# Swapping side chains on a minibinder against a DUF1493 family protein

Let's begin with the surface the binder covers. Our target, a DUF1493 family protein from Alphaproteobacteria, presents a stretch of β-strand flanked by helices that mix leucines with charged side chains. A 70-residue minibinder lays its third strand along that stretch, with its first helix and second strand reaching the flanks.

Here is the target: MKTDFEHWLAAQFGETGPFTLFILLMKIGADDAVPLKSSYAHLIGDDMTWAEMRRLLDSAGTAWDGVAFFVGLGHAGGPLVDETARRRLRDVEADVKADPLTLNRGRFFDREGRHLQIDETAA

And here is the starting binder: MISEEEYREALENAEKIAKILAEFFGVDLSDVTIEIVKDEDGRIWSIIDLGGKRKFYWQFFSDDLDRLLR

This is the structural model for those sequences.
């Protein structure tokens, strides 16, 4: 059974081909979501399952409740070069720190690969 | 400079990730290359090359975003 993550990955890859994936591991509290660790990877296929992704995320050694993904593409398509990817990751980190609604510009999933959405109706 | 402790921790983690990636992509571990680097901001990065035939970069770094945020 495909998770929301796997449906998203297939759609994203179908749209763009290979890309850079920015990854933020999050702790979800009662009223907030706090970034714990971040990384990036270059994905060259759409065949990663949620179980495989979760195993990779767990290797970070941090107890996380959710994960945010953001996409980076080079000017001609394809993954970003590493130096650019690292700079863009810092921008993503800063944006999420400044405004948690930034998570809605990416894709946010729980530990079961189910889509999460940050809602701020009173803002 | 990377300290002995920083390098050991990064390498242990990178080896776990490299095993997962090698198994996933069917690459012999003897073909996998791991490089540990520290950038100018002090973040530790793991660069995992799957034998040149499949380029899958998994950059594992930043020990603790709580410290970076505070």
């Amino acid at each position: 059974m495909k998770t929301d993550f796997e449906h998203w990955l297939a759609a994203q890859f179908g749209e763009t081909g290979p890309f850079t994936l920015f990854i933020l591991l999050m702790k979800i509290g009662a009223d907030d979501a706090v970034p714990l660790k971040s990384s990036y990877a270059h994905l060259i296929g759409d065949d990663m399952t949620w179980a495989e992704m979760r195993r990779l995320l767990d290797s970070a050694g941090t107890a996380w409740d959710g994960v945010a993904f953001f996409v980076g593409l080079g000017h001609a398509g394809g993954p970003l070069v590493d130096e650019t990817a690292r700079r863009r990751l810092r921008d993503v980190e800063a944006d999420v720190k400044a405004d948690p609604l930034t998570l809605n510009r990416g894709r946010f999933f729980d530990r079961e690969g189910r889509h999460l959405q940050i809602d701020e109706t009173a803002a | 400079m990377i300290s002995e402790e920083e390098y050991r921790e990064a390498l242990e983690n990178a080896e776990k990730i490299a095993k997962i990636l090698a198994e996933f992509f069917g690459v012999d571990l003897s073909d996998v290359t791991i490089e540990i680097v520290k950038d100018e901001d002090g973040r530790i990065w793991s660069i995992i090359d799957l034998g040149g035939k499949r380029k899958f970069y998994w950059q594992f770094f930043s020990d603790d975003l709580d410290r970076l945020l505070r």

Every structure and binding outcome here comes from a model, and none is measured. Each variant carries script-chosen swaps made on the best design so far, which we'll call the template. Swaps always refer to the binder.

## W45F and F56Y

In our computational screen, W45F with F56Y is predicted to leave binding about unchanged. On the second strand, the smaller ring at 45 still meets target Y40 and R86. On the third, Y56 keeps target L43, trades A41 for G45 and hydrogen-bonds to D47, with no evident net benefit. We keep the starting design.

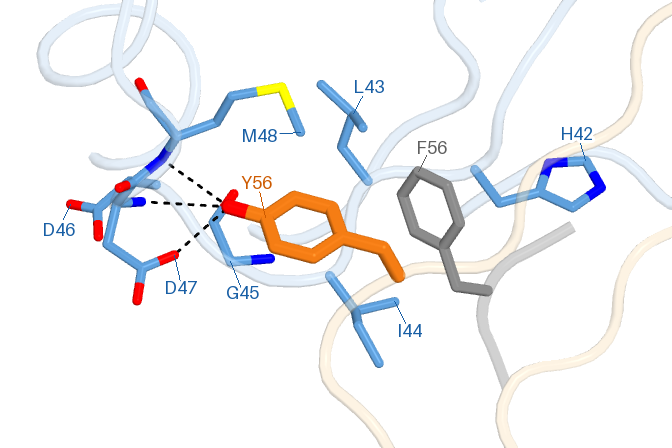
F56Y is shown near target L43, G45 and D47, with the old side chain gray, the new one orange and target residues blue. These views use one predicted model apiece and draw its polar contacts as dashes; the text counts only contacts that most of the models share.

## N13L, I20K, D39W and F56T

Now the binder takes N13L, I20K, D39W and F56T, and predicted binding suffers. No reliable pose emerges. In the template, I20 lies against target R55 and L56, D39 pairs with target R90, and F56 covers target A41 and L43. Disturbing any of these could be costly, so the cause stays open.

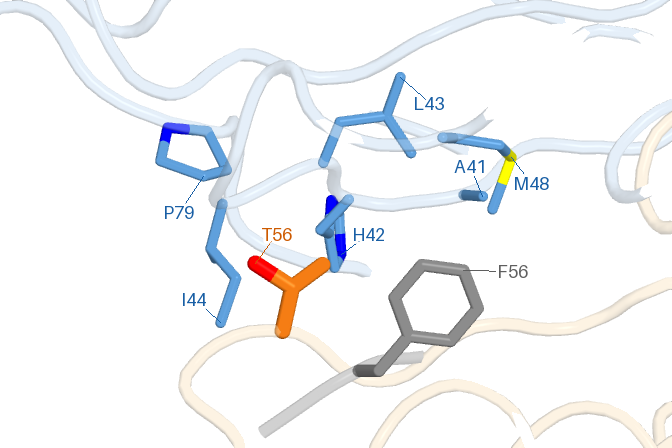
F56T is overlaid on the earlier pose, near target A41 and L43.

## F24D, W45F, Q59P and F60M

The short version for F24D, W45F, Q59P and F60M: little predicted movement. We might expect trouble from an aspartate facing target D47 and E52, or from proline in a strand. But the variant cannot be placed with confidence, and the old contacts don't explain the tie. The template stays.

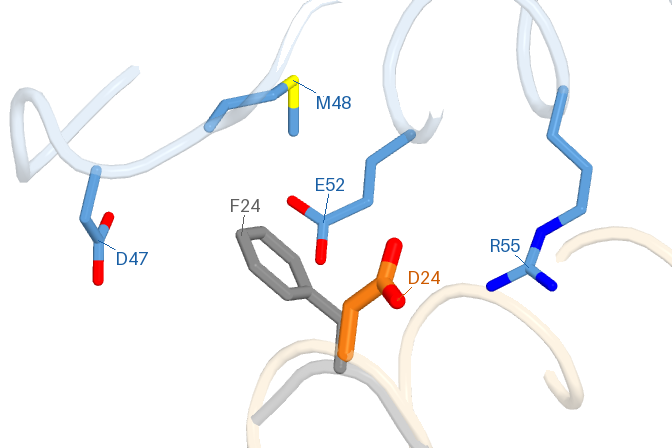
F24D is overlaid on the earlier pose, near target D47, M48 and E52.

## F56W and F60E

Given F56W and F60E, modelled binding stays roughly level. Both sit on the third strand, where F56 touches target A41 and L43 and F60 has no regular partner. With the new pose uncertain, we can't say how the larger ring fits. Neither swap is kept.

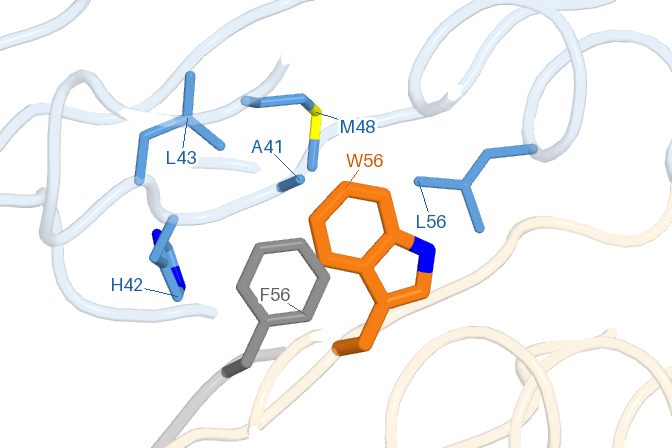
F56W is overlaid on the earlier pose, near target A41, L43 and M48.

## I17V and Y57V

Against the template, I17V with Y57V is predicted to bind better. Helix position 17 only grazes the target either way. Y57 leans on target H42 and D82, whereas V57 bonds backbone to backbone with H42. Valine favors strand geometry, which may help the chains pair, though neither swap is tested alone. Both carry forward.

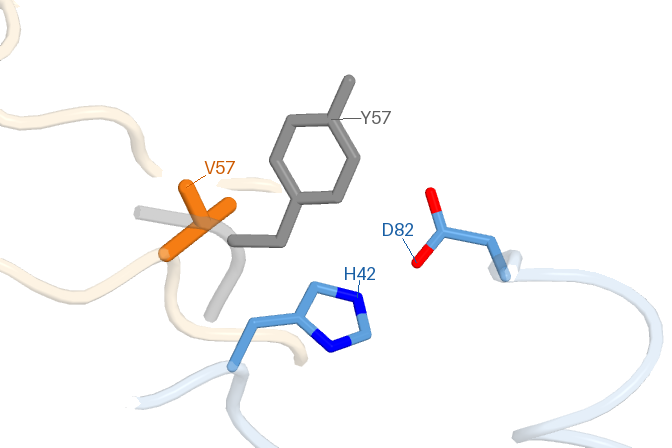
Y57V appears beside target H42 and D82.

## D39N, V57S, F61Y and L65V

Our screen predicts that D39N, V57S, F61Y and L65V weaken binding greatly. We have no trustworthy pose to inspect. Serine may support strand pairing less well than valine, and shortening loop residue L65 may loosen its fit against target P35 through S38 and E93. We drop all four.

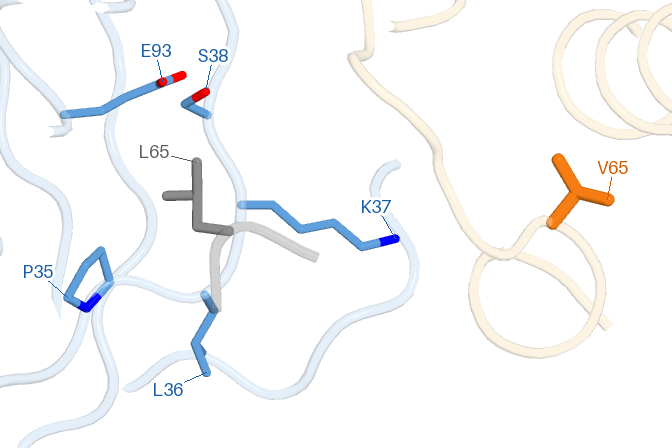
L65V is overlaid on the earlier pose, near target P35 through S38 and E93.

## F25A, W45F, W58Y and F60E

Change the binder by F25A, W45F, W58Y and F60E, and weaker predicted binding follows. Again the pose is unresolved. W45F and F60E have appeared in neutral variants, so suspicion leans toward the others, particularly the loss of W58's broad ring against target I23, A41 and L56. The template holds.

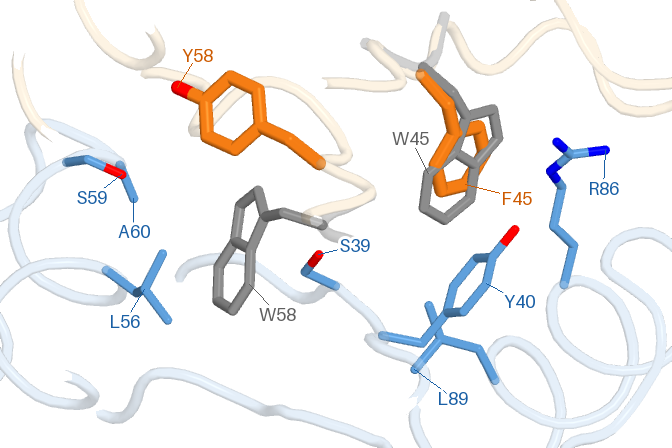
W58Y and W45F are overlaid on the earlier pose, near target Y40, L56 and R86.

## F25Y and Q59A

For F25Y with Q59A, the predicted direction is upward. On the helix, F25 just brushes target E52, while Y25 rests on target M48, as neighboring binder F24 now does too. On the strand, A59 keeps the backbone bond to target S39 but gives up glutamine's contacts with Y40. Better helix packing may outweigh that loss. This becomes our template.

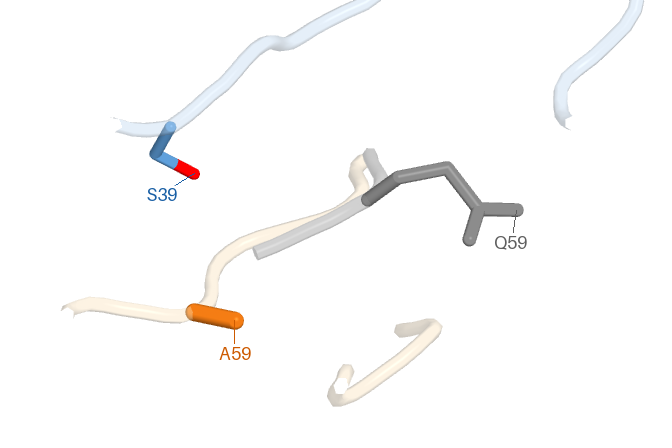
Q59A appears beside target S39, with the old binder overlaid on the new pose.

## Y25I and L69Y

With Y25I and L69Y, computed binding drops. Position 25 lets go of target M48, and position 69, in the tail, leaves target E93 and K97. Neither replacement finds a lasting partner, so either loss could matter. We keep neither.

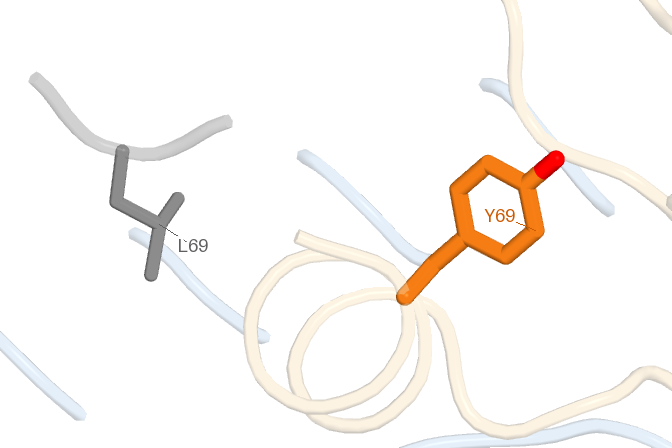
L69Y is shown with the old binder overlaid on the new pose and no target residue close enough to draw.

## F24D, Y25S, V57R and L65D

Compared with the template, F24D, Y25S, V57R and L65D together are expected to bind far worse. There is no dependable pose, but side chains that lie against target M48, Y40 and L36 all become polar or charged. Lost hydrophobic packing is a plausible reason, and the variant is set aside.

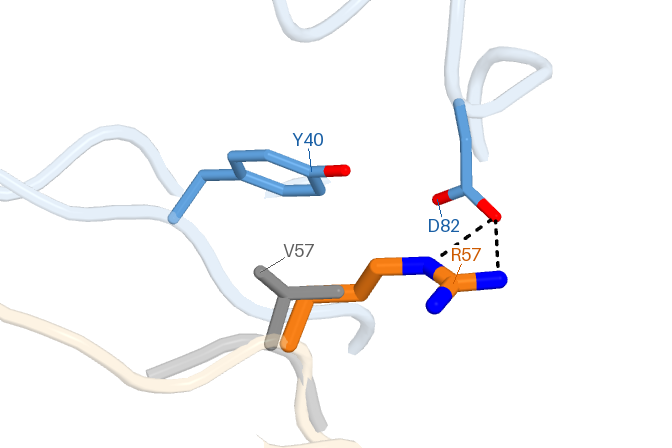
V57R appears with target Y40 and D82.

## Y25I and V57Y

In the screen, Y25I with V57Y is predicted to weaken binding. I25 again loses target M48. The restored Y57 reaches target H42 and D82, while binder K55 loses its contacts with those same residues, suggesting that the ring crowds it out. The template keeps Y25 and V57.

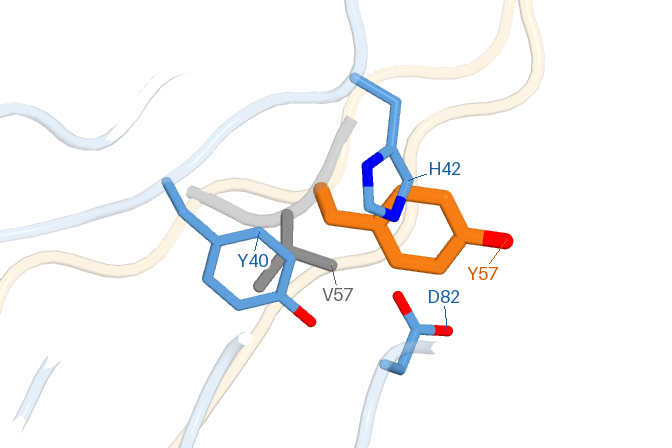
V57Y appears beside target Y40, H42 and D82.

## D66N and L68F

Next the binder receives D66N and L68F, with no net effect predicted. Both sit in the tail, where the original residues contribute little contact. N66 merely skims target P35 and L36, and F68 target K97, so these positions look peripheral. Neither swap carries forward.

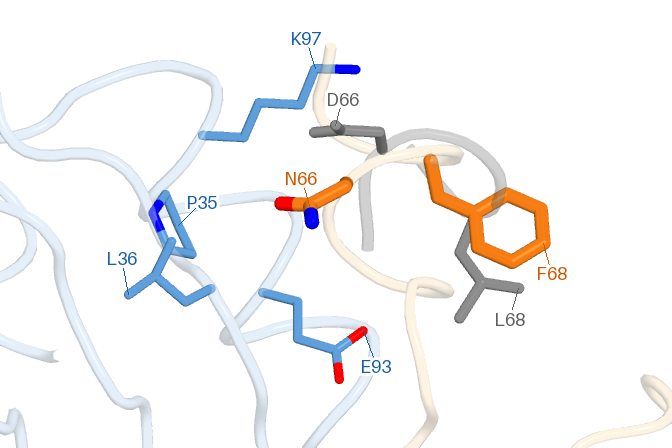
D66N and L68F appear near target P35, L36 and K97.

## G51P, F56I, F61L and S62Q

In brief, G51P, F56I, F61L and S62Q send predicted binding sharply upward. Positions 61 and 62 go from glancing contact to backbone hydrogen bonds, L61 with target S38 and Q62 with target K37. I56 keeps target L43 but sheds A41 and M48, and loop residue P51 makes no sustained contact.

Now look at the strand's other end. Binder K55 gains backbone bonds to target I44 and G45 and a salt bridge to D47, although binder Y25 and R54 lose contacts. The strand seems fastened at both ends, but no single swap can claim the credit. All four enter the template.

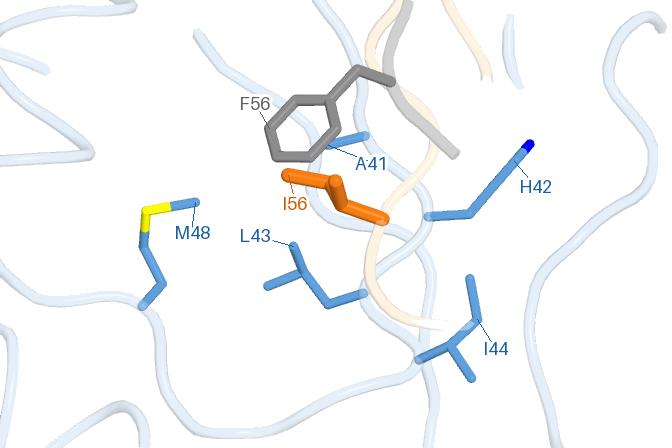
F56I appears near target A41, L43 and M48, with the old binder overlaid on the new pose.

## W58V and L61F

Given W58V and L61F, predicted binding falls steeply. W58 spans a hydrophobic patch of target I23, A41, M53, L56 and L57, while valine only brushes S39 and Y40. F61 loses the backbone bond to target S38, and binder K55 loses its new bonds too. An uncovered patch and poorer pairing may both contribute. The template stands.

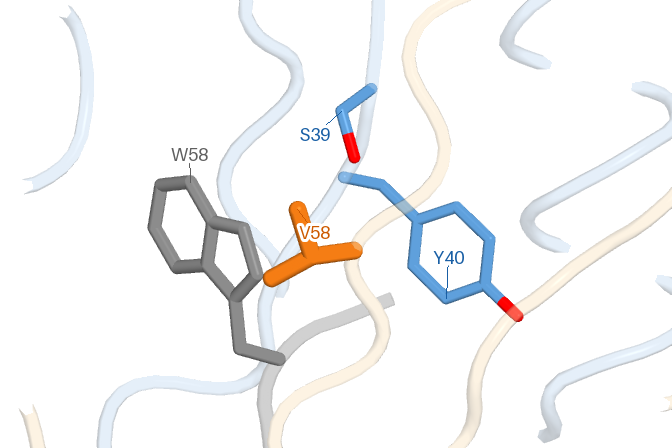
W58V appears near target S39 and Y40, with the old binder overlaid on the new pose.

## R43P, D63R, L65F and L69F

Next to the template, R43P, D63R, L65F and L69F are predicted to bind far worse. The whole pose changes. Proline removes the second strand's salt bridge to target E93, F65 loses the backbone bond to target L36, and F69 leaves target K97. F65 finds target L25, L57 and A60 instead, apparently without compensating. We discard the set.

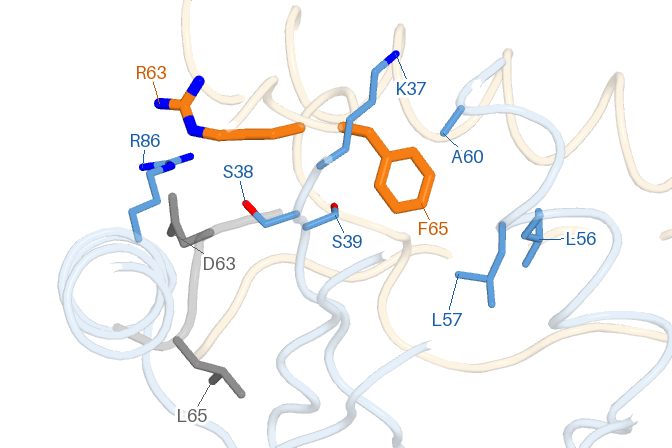
L65F and D63R appear near target K37, S39 and L57, with the old binder overlaid on the new pose.

## K55Q and D63H

Our screen predicts much weaker binding for K55Q with D63H. Neutral glutamine cannot keep the salt bridge to target D47, and the backbone bonds to I44 and G45 disappear as well. Loop position 63 has little contact to lose, making K55Q the likelier cause, though it isn't isolated. Neither is kept.

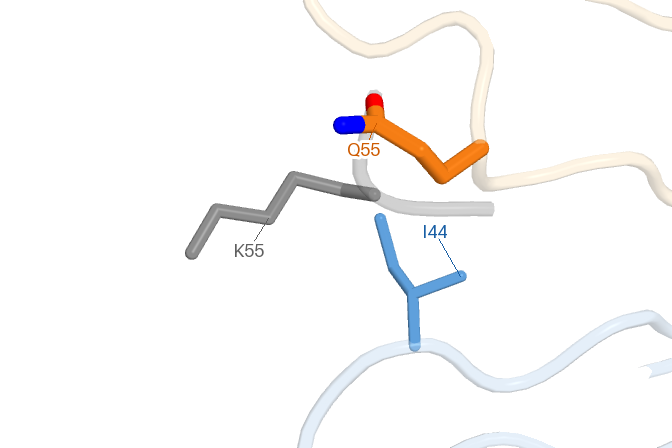
K55Q appears beside target I44, with the old binder overlaid on the new pose.

## Y25R and I56F

Alter the binder by Y25R and I56F, and predicted binding comes out about even. R25 forms salt bridges with target D47 and E52, and F56 adds target M48. Meanwhile binder K55 loses its links to target G45 and D47, so gains and losses may cancel. The template is unchanged.

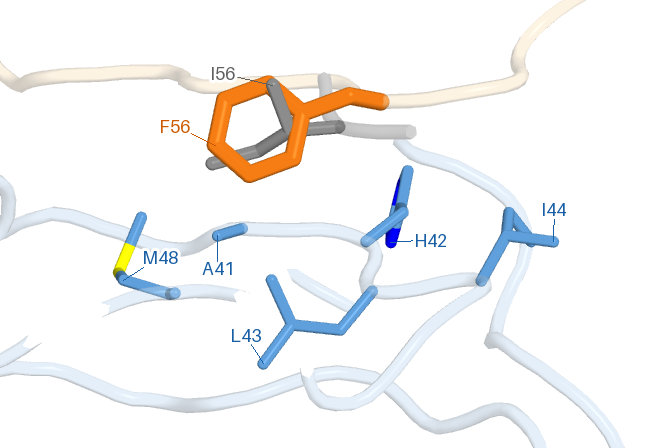
I56F appears near target L43 and M48.

## What this target wants from a binder

The best design carries I17V, F25Y, G51P, F56I, Y57V, Q59A, F61L and S62Q. It is predicted to bind far better than the start, with a confidently modelled interface.

Its sequence is: MISEEEYREALENAEKVAKILAEFYGVDLSDVTIEIVKDEDGRIWSIIDLPGKRKIVWAFLQDDLDRLLR

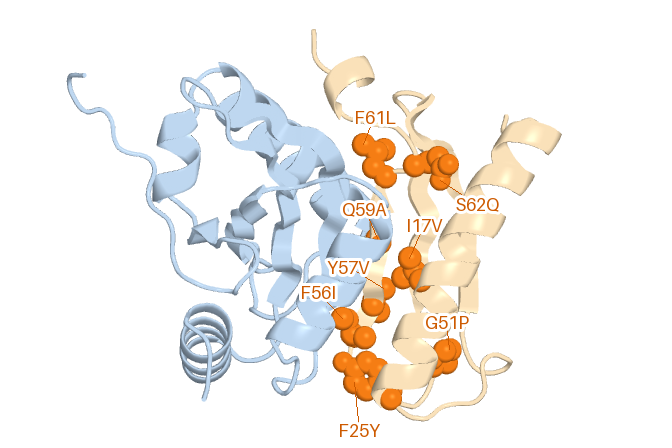
The final complex shows the target in pale blue and the binder in pale orange, with side chains that differ from the start as orange spheres.

Above all, the predictions favor extended backbone pairing: binder K55, V57, A59, L61 and L65 bond along the target from G45 back to L36. They favor modest aliphatic side chains at 57, 59 and 61, a large aromatic at 58 for the hydrophobic patch, lysine at 55 opposite target D47, and leucines at 65 and 69.

On the flanks, binder I20 and L21 cover target L56, and an aromatic at 45 meets target Y40 and R86. Binder E23, D41, R43 and D64 complement the charges of target R55, R90, E93 and K37, respectively. Position 56 appears to accept several sizeable hydrophobic side chains.

The predictions argue against shrinking W58, neutralizing K55, replacing L65, or putting isoleucine at 25, proline at 43, or rings back at 57 and 61. Because the swaps come in groups, each of these preferences remains an inference.